# A nanobody against a Pseudonocardia PASTA domain-containing protein

Target sequence: MPRRRIALALLAVAGIAGCASSGPTWTMPDVVGQNLQAAQDAVQQPTGFEVRVTTRDLSGADRTQVEDVEWRVCTQTPEPGAEITRESMVDLGVVRQAEDC

Starting nanobody: EVQLVESGGGLVQPGGSLRLSCAASGGIFSTSVMGWFRQAPGKEREFVAAIKVSRVLPAYADSVKGRFTISADNSKNTAYLQMNSLKPEDTAVYYCAKKDDNSEFDWGQGTLVTVSS

Predicted structure:
């Protein structure tokens, strides 16, 4: 039996490098200026809650966001339009509604 | 420590129904996301449904919309997956999952659902 079976092994190598980002991808929404509740919903519901979201009190006082509607998003990471996956961590920098960014 | 105990899996004919339950302990249930994922043999684990318990805000995979309903009972720390109009393609191990907004999911041990004539 001839040597032709060996020559097709080249296709198997492509699978190793291509599996780094398995699963679905999504596009990061623009949530700056929204209240924290709306911003979290905009990220999490379309992604099946698979994308993690952290919040950071930009005043530096480490205040807990108990009522999300009372907080406003000043910064977001990643930027609008960026690709996000289940491995992503979305960070929202927030202040209270009456505070300046 | 979060512990998740699934129940309700089994063998059912196509077109049938099953209800899965997931009893959660550890952590806070009322502010959590409860979810269901499934893994068929030789496939990656895929999202099925999740609910943000405090807001009663569900999400579904397209493949199950209109057939599956996720719910939660805060008084029992339990999430449910009502599965109607089951198809052979729904055959999988179903995993309960629980997370907070900034964490990864914690996972249950899984319950087998087999849809076959």
């Amino acid at each position: 039996m001839p040597r032709r079976r060996i020559a097709l092994a080249l296709l198997a190598v492509a699978g190793i490098a291509g599996c780094a980002s398995s699963g679905p991808t999504w596009t990061m929404p623009d949530v700056v200026g929204q209240n924290l509740q709306a911003a979290q919903d905009a990220v999490q519901q379309p992604t099946g809650f698979e994308v993690r979201v952290t919040t950071r009190d930009l005043s530096g006082a480490d205040r807990t966001q108990v009522e999300d509607v009372e907080w406003r998003v000043c910064t977001q990471t990643p930027e609008p339009g960026a690709e996000i996956t289940r491995e992503s961590m979305v960070d929202l920098g927030v202040v209270r509604q009456a505070e300046d960014c | 420590e979060v512990q998740l105990v699934e129940s309700g899996g089994g063998l059912v004919q196509p077109g049938g129904s099953l209800r899965l339950s997931c009893a959660a302990s550890g952590g806070i249930f009322s502010t959590s996301v409860m979810g269901w994922f499934r893994q068929a043999p030789g496939k990656e684990r895929e999202f099925v449904a999740a609910i943000k318990v405090s807001r009663v805000l569900p999400a579904y995979a397209d493949s199950v919309k209109g057939r599956f309903t996720i719910s939660a009972d805060n008084s029992k720390n339990t999430a449910y997956l009502q599965m109607n109009s089951l198809k052979p393609e729904d055959t999988a191990v179903y995993y309960c999952a629980k997370k907070d907004d900034n964490s990864e999911f914690d996972w249950g041990q899984g319950t087998l659902v087999t849809v076959s004539s």

The site spans a target helix (Q37, D41, Q45), a loop (G48 to V51) and a strand (R52 to T54). The nanobody's CDR2 faces the helix and loop, while CDR3 runs beside the loop and strand. All structures and binding outcomes here come from computation, not measurement.

Numbering is sequential along each chain, and mutations are always in the binder. Each variant is compared with the baseline, the best design so far, and its mutations are dropped unless stated otherwise.

## CDR2 and CDR3 across the site

Binder K52 packs on target F49, and S103 grazes target R52. Do K to D at position 52 and S to W at position 103 favour or disfavour binding?

Prediction: They strongly disfavour it. No reliable pose emerges. Aspartate may be too short to cover F49, or tryptophan too bulky.

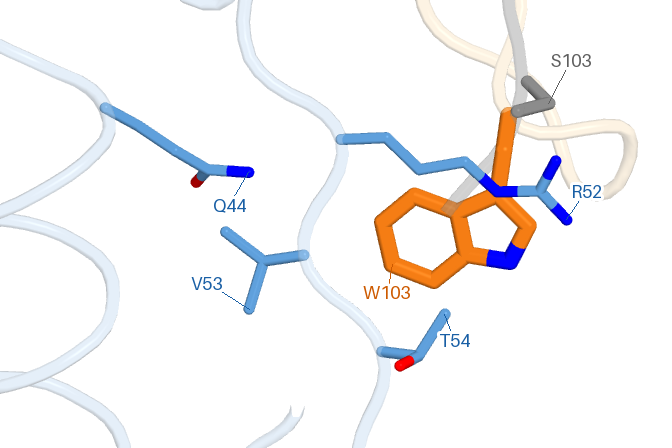
S to W at position 103 near target Q44, R52, V53 and T54, with the old side chain gray, the new orange and the target blue. Each close-up shows one of several predicted models, with close polar atoms joined by dashes; only those that persist from model to model count as bonds in the text.

Binder P58 hydrogen-bonds through its backbone to target Q45, and S103 grazes target R52. What would you expect from P to I at position 58 and S to D at position 103?

Prediction: Probably little change in binding. Both contacts persist. Binder E44 gains a hydrogen bond to target S22, perhaps offsetting lost contacts with target F49, E50 and V53.

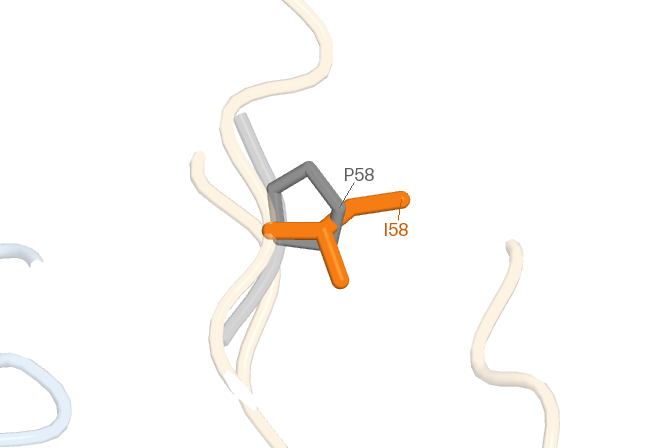
P to I at position 58, with no target residue close enough to draw.

Binder A59 rests on target Q45 and F49, while N102 skims target R52 to T54 and M89. Do A to T at position 59 and N to W at position 102 affect binding?

Prediction: They seem to weaken it greatly. The nanobody cannot be placed with confidence, possibly because one or both larger side chains lack room.

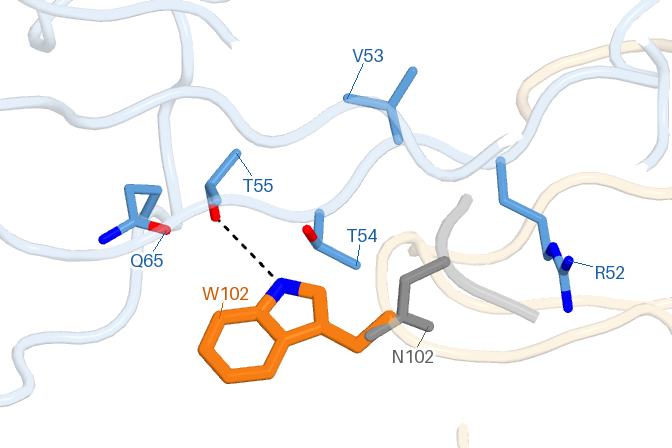
N to W at position 102, with target R52 to T55 and Q65.

Binder L57 lies against target D41, Q45 and F49, and D101 pairs backbones with target V53. What are L to Y at position 57 and D to N at position 101 likely to do?

Prediction: Likely diminish binding sharply. The pose becomes uncertain. Tyrosine may crowd the helix, or the aspartate's charge may be needed.

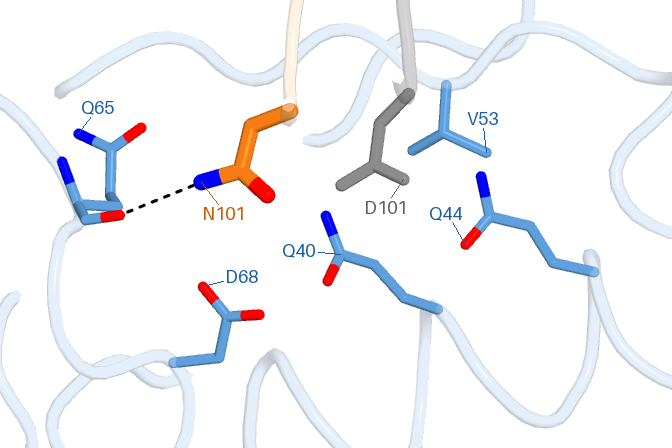
D to N at position 101, with target Q40, Q44, V53, Q65 and D68.

Binder N102 and S103 only brush the target strand. Do N to Y at position 102 and S to G at position 103 help or hinder binding?

Prediction: They hinder it severely, leaving no dependable pose. A ring at 102 may again fit poorly, and glycine could loosen CDR3.

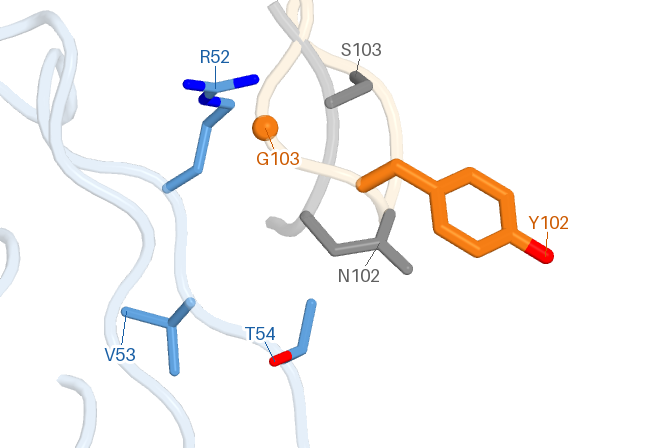
N to Y at position 102 and S to G at position 103, laid onto the earlier pose beside target R52 to T54.

## The F49 loop and neighbouring helix

Binder A59 meets target Q45 and F49, and F105 packs on target E50. What might A to W at position 59 and F to L at position 105 do to binding strength?

Prediction: Probably reduce it greatly. No convincing pose forms. Like threonine, tryptophan may overfill position 59, though losing the ring at 105 could also matter.

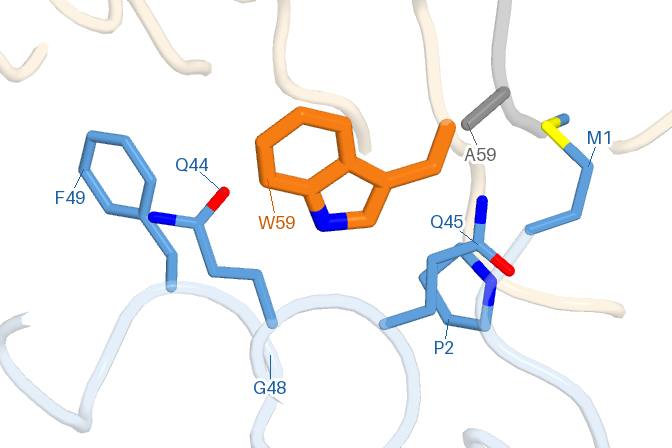
A to W at position 59, with target M1, P2, Q44, Q45, G48 and F49.

Binder V33 touches target F49, and F105 touches target E50. Do V to S at position 33 and F to I at position 105 change how the nanobody binds?

Prediction: They seem to, and binding weakens drastically. The placement is unreliable. Both mutations shrink nonpolar surface that presumably holds the target loop.

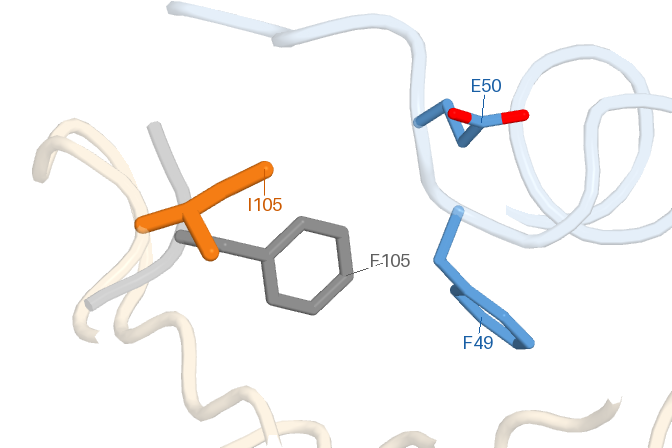
F to I at position 105, laid onto the earlier pose beside target F49 and E50.

Binder R55 hydrogen-bonds to target Q37 and forms a salt bridge with target D41, while D101 pairs with target V53. What are R to Q at position 55 and D to N at position 101 likely to do?

Prediction: Likely cut binding sharply, with no trustworthy pose. Each removes a charge, and glutamine cannot form the salt bridge, which may contribute.

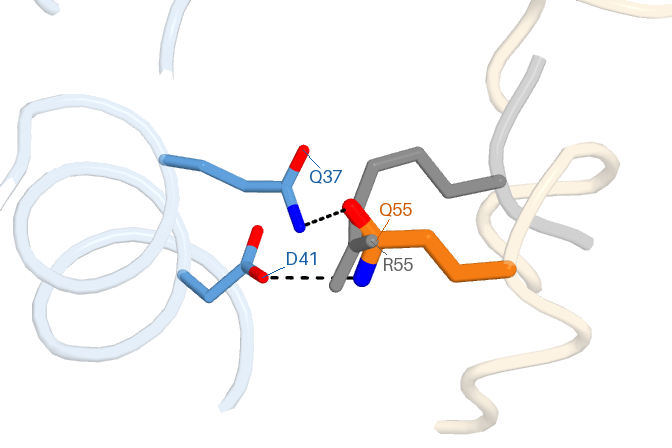
R to Q at position 55, with target Q37 and D41.

Binder V33 packs on target F49, and the P58 backbone bonds to target Q45. Do V to I at position 33 and P to K at position 58 favour or disfavour binding?

Prediction: They favour it, and this variant becomes the baseline. Both contacts remain, and binder K52 gains a hydrogen bond to target Q44. Isoleucine may fit F49 more snugly, but neither mutation is tested alone.

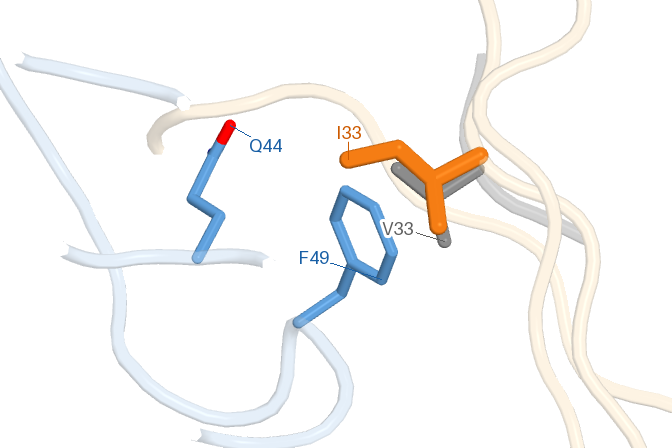
V to I at position 33, with target Q44 and F49.

## The R52 strand and helix residue D41

Binder N102 now packs on target T54, and E104 on target R52. What would you expect from N to T at position 102 and E to L at position 104?

Prediction: Probably stronger binding, and both mutations join the baseline. The partners are unchanged, so contacts alone do not explain the gain. Threonine may suit an extended backbone, and leucine the arginine's nonpolar stem.

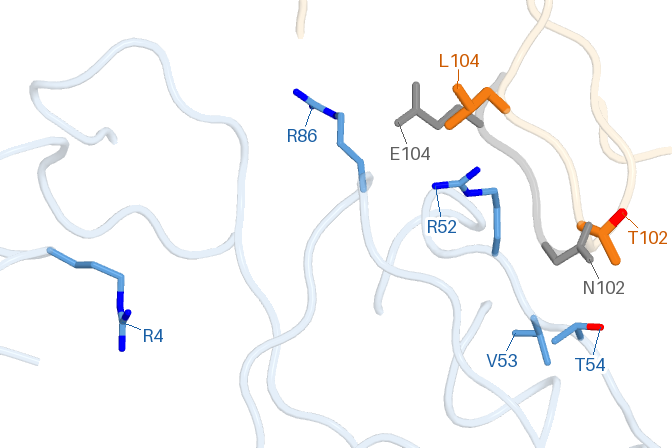
N to T at position 102 and E to L at position 104, with target R4, R52 to T54 and R86.

Binder R55 contacts target Q37 and pairs with target D41, while L104 lies on target R52. Do R to N at position 55 and L to K at position 104 affect binding?

Prediction: They appear to weaken it greatly. N55 hardly reaches either partner. K104 stays on R52 and adds a salt bridge to target E87, which apparently cannot replace the one lost.

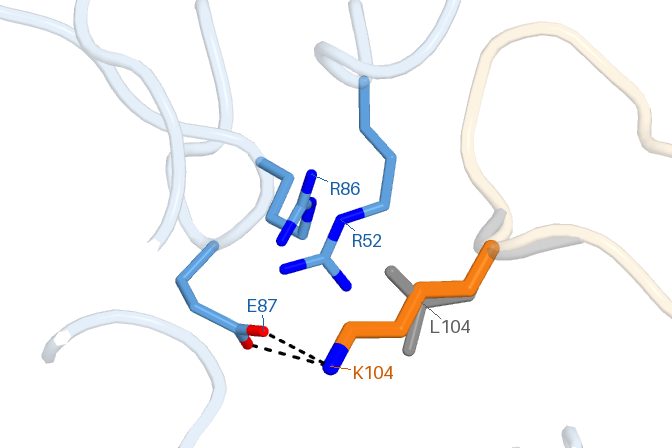
L to K at position 104 near target R52, R86 and E87, with the old binder laid onto the new pose.

Binder R55 pairs with target D41, and K99 hydrogen-bonds to the target F49 backbone. What are R to H at position 55 and K to R at position 99 likely to do?

Prediction: Likely diminish binding. H55 packs on Q37 and D41 and hydrogen-bonds to D41, but the salt bridge disappears. R99 adds a bond to the target V51 backbone, while binder F105 leaves target E50. The losses may outweigh the gains.

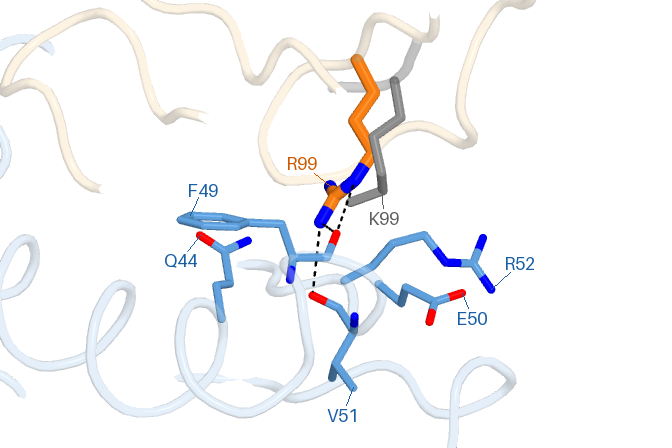
K to R at position 99, with target Q44 and F49 to R52.

Binder I33 sits against target F49, and L104 against target R52. Do I to F at position 33 and L to I at position 104 help or hinder binding?

Prediction: They hinder it severely. No credible pose remains. Both positions stay hydrophobic, so shape is the likelier problem.

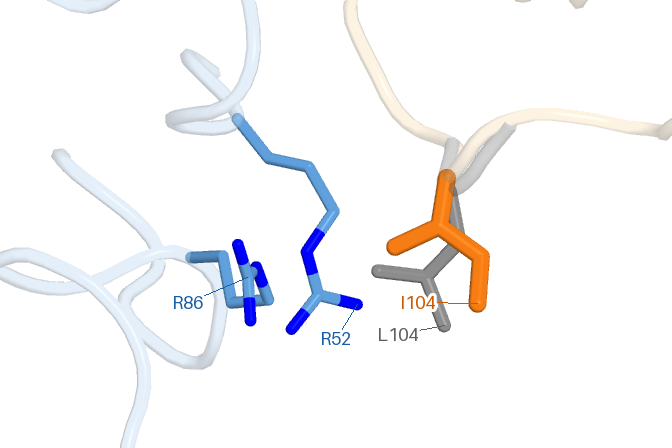
L to I at position 104, laid onto the earlier pose beside target R52 and R86.

## Q44, Q45 and the strand edge

Binder D101 hydrogen-bonds to target Q44 and the V53 backbone, and T102 packs on target T54. What might D to Y at position 101 and T to L at position 102 do to binding strength?

Prediction: Probably lower it greatly. Both new residues merely skim the target, and binder K52 also loses its bond to Q44. Larger side chains may push CDR3 off the strand.

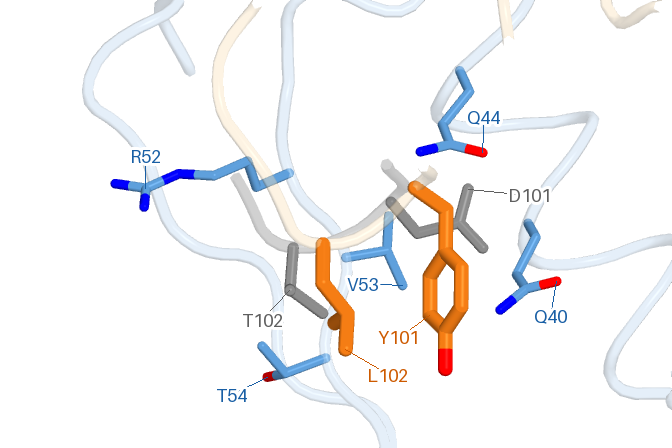
D to Y at position 101 and T to L at position 102, with target Q40, Q44 and R52 to T54.

Binder R55 contacts target Q37 and D41, and the K58 backbone bonds to target Q45. Do R to K at position 55 and K to L at position 58 alter binding?

Prediction: They seem to weaken it drastically. The pose changes, and neither new residue holds a steady contact. Positive charge alone may not suffice at 55, although leucine could share the blame.

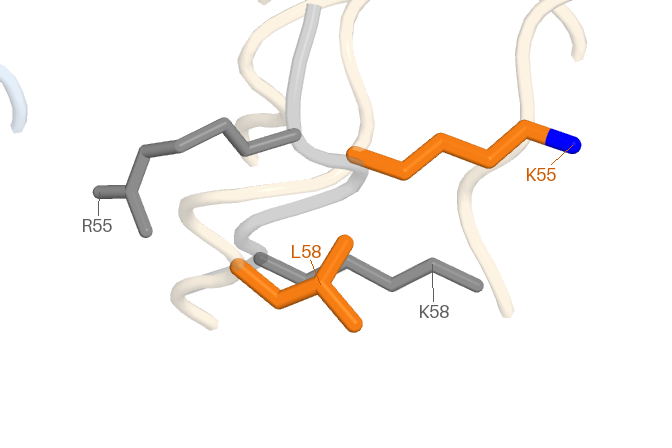
R to K at position 55 and K to L at position 58, with the old binder laid onto the new pose and no target residue near enough to draw.

Binder I33 packs on target F49, while D101 bonds to target Q44 and V53. What are I to Y at position 33 and D to L at position 101 likely to do?

Prediction: Likely diminish binding sharply. Y33 keeps F49 and hydrogen-bonds to Q44. L101 packs on V53 and keeps the backbone pairing, but loses Q44. Tyrosine's new bond may be a poor substitute for aspartate's.

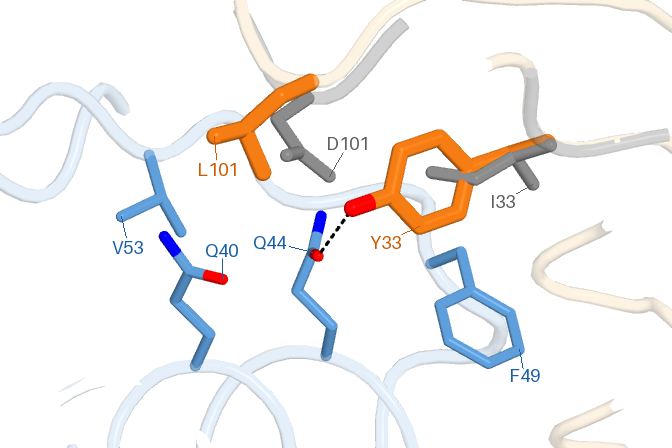
I to Y at position 33 and D to L at position 101, with target Q40, Q44, F49 and V53.

Binder S103 grazes target R52, and L104 packs on it. Do S to N at position 103 and L to A at position 104 favour or disfavour binding?

Prediction: They strongly disfavour it. Both new residues only brush R52, suggesting that alanine is too short to replace leucine's packing.

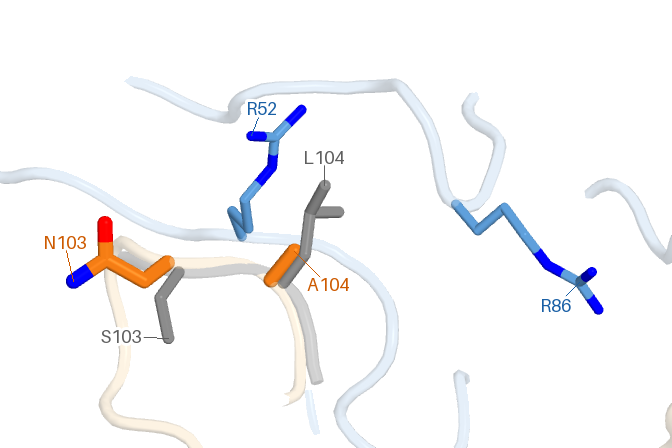
S to N at position 103 and L to A at position 104, with target R52 and R86.

The binder's K58 backbone bonds to target Q45, and L104 rests on target R52. What would you expect from K to F at position 58 and L to W at position 104?

Prediction: Probably weaker binding. The backbone bond survives, and W104 packs on target R52 and E87, so the contacts do not explain the decline.

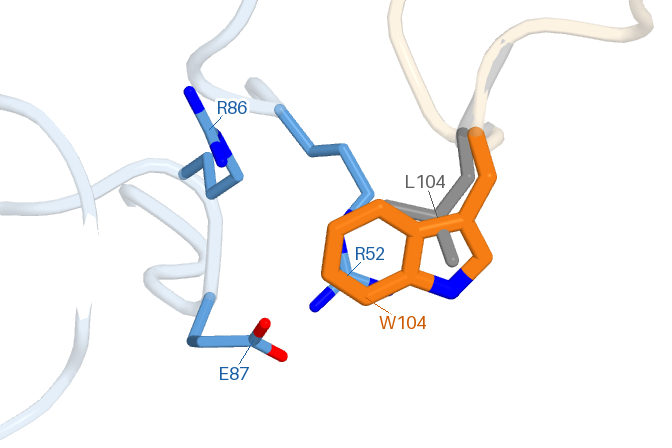
L to W at position 104, with target R52, R86 and E87.

## The whole interface

The best design carries V to I at position 33, P to K at position 58, N to T at position 102 and E to L at position 104. It is predicted to bind far better than the start, with moderate confidence in its interface.

Final nanobody: EVQLVESGGGLVQPGGSLRLSCAASGGIFSTSIMGWFRQAPGKEREFVAAIKVSRVLKAYADSVKGRFTISADNSKNTAYLQMNSLKPEDTAVYYCAKKDDTSLFDWGQGTLVTVSS

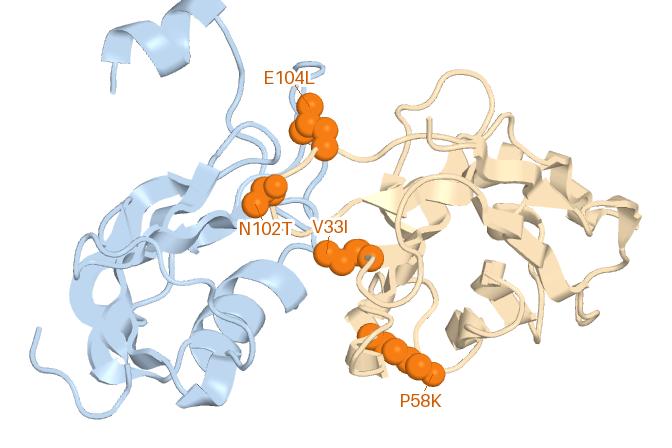
The final complex, with the target pale blue, the binder pale orange and the changed side chains as orange spheres.

Because mutations come in pairs, single-position preferences are inferences. The predictions favour surrounding target F49 with binder I33, A50, K52, L57 and a small A59, while F47 covers target G48 and F37 and F105 cover target E50.

Polar anchors surround this patch. The predictions favour arginine at 55 for target D41, lysine at 52 and aspartate at 101 for target Q44, and lysine at 99 for the F49 backbone. Binder positions 58 and 101 bond through their backbones to target Q45 and V53, and lysine is the preferred side chain at 58. Along the strand, compact threonine at 102 suits target T54, and leucine at 104 suits target R52.

The predictions argue against aromatic rings at 33, 57, 59, 101 and 102, and against replacing R55, D101 or F105. Extra contacts, including those with target E87, do not by themselves bring better predicted binding.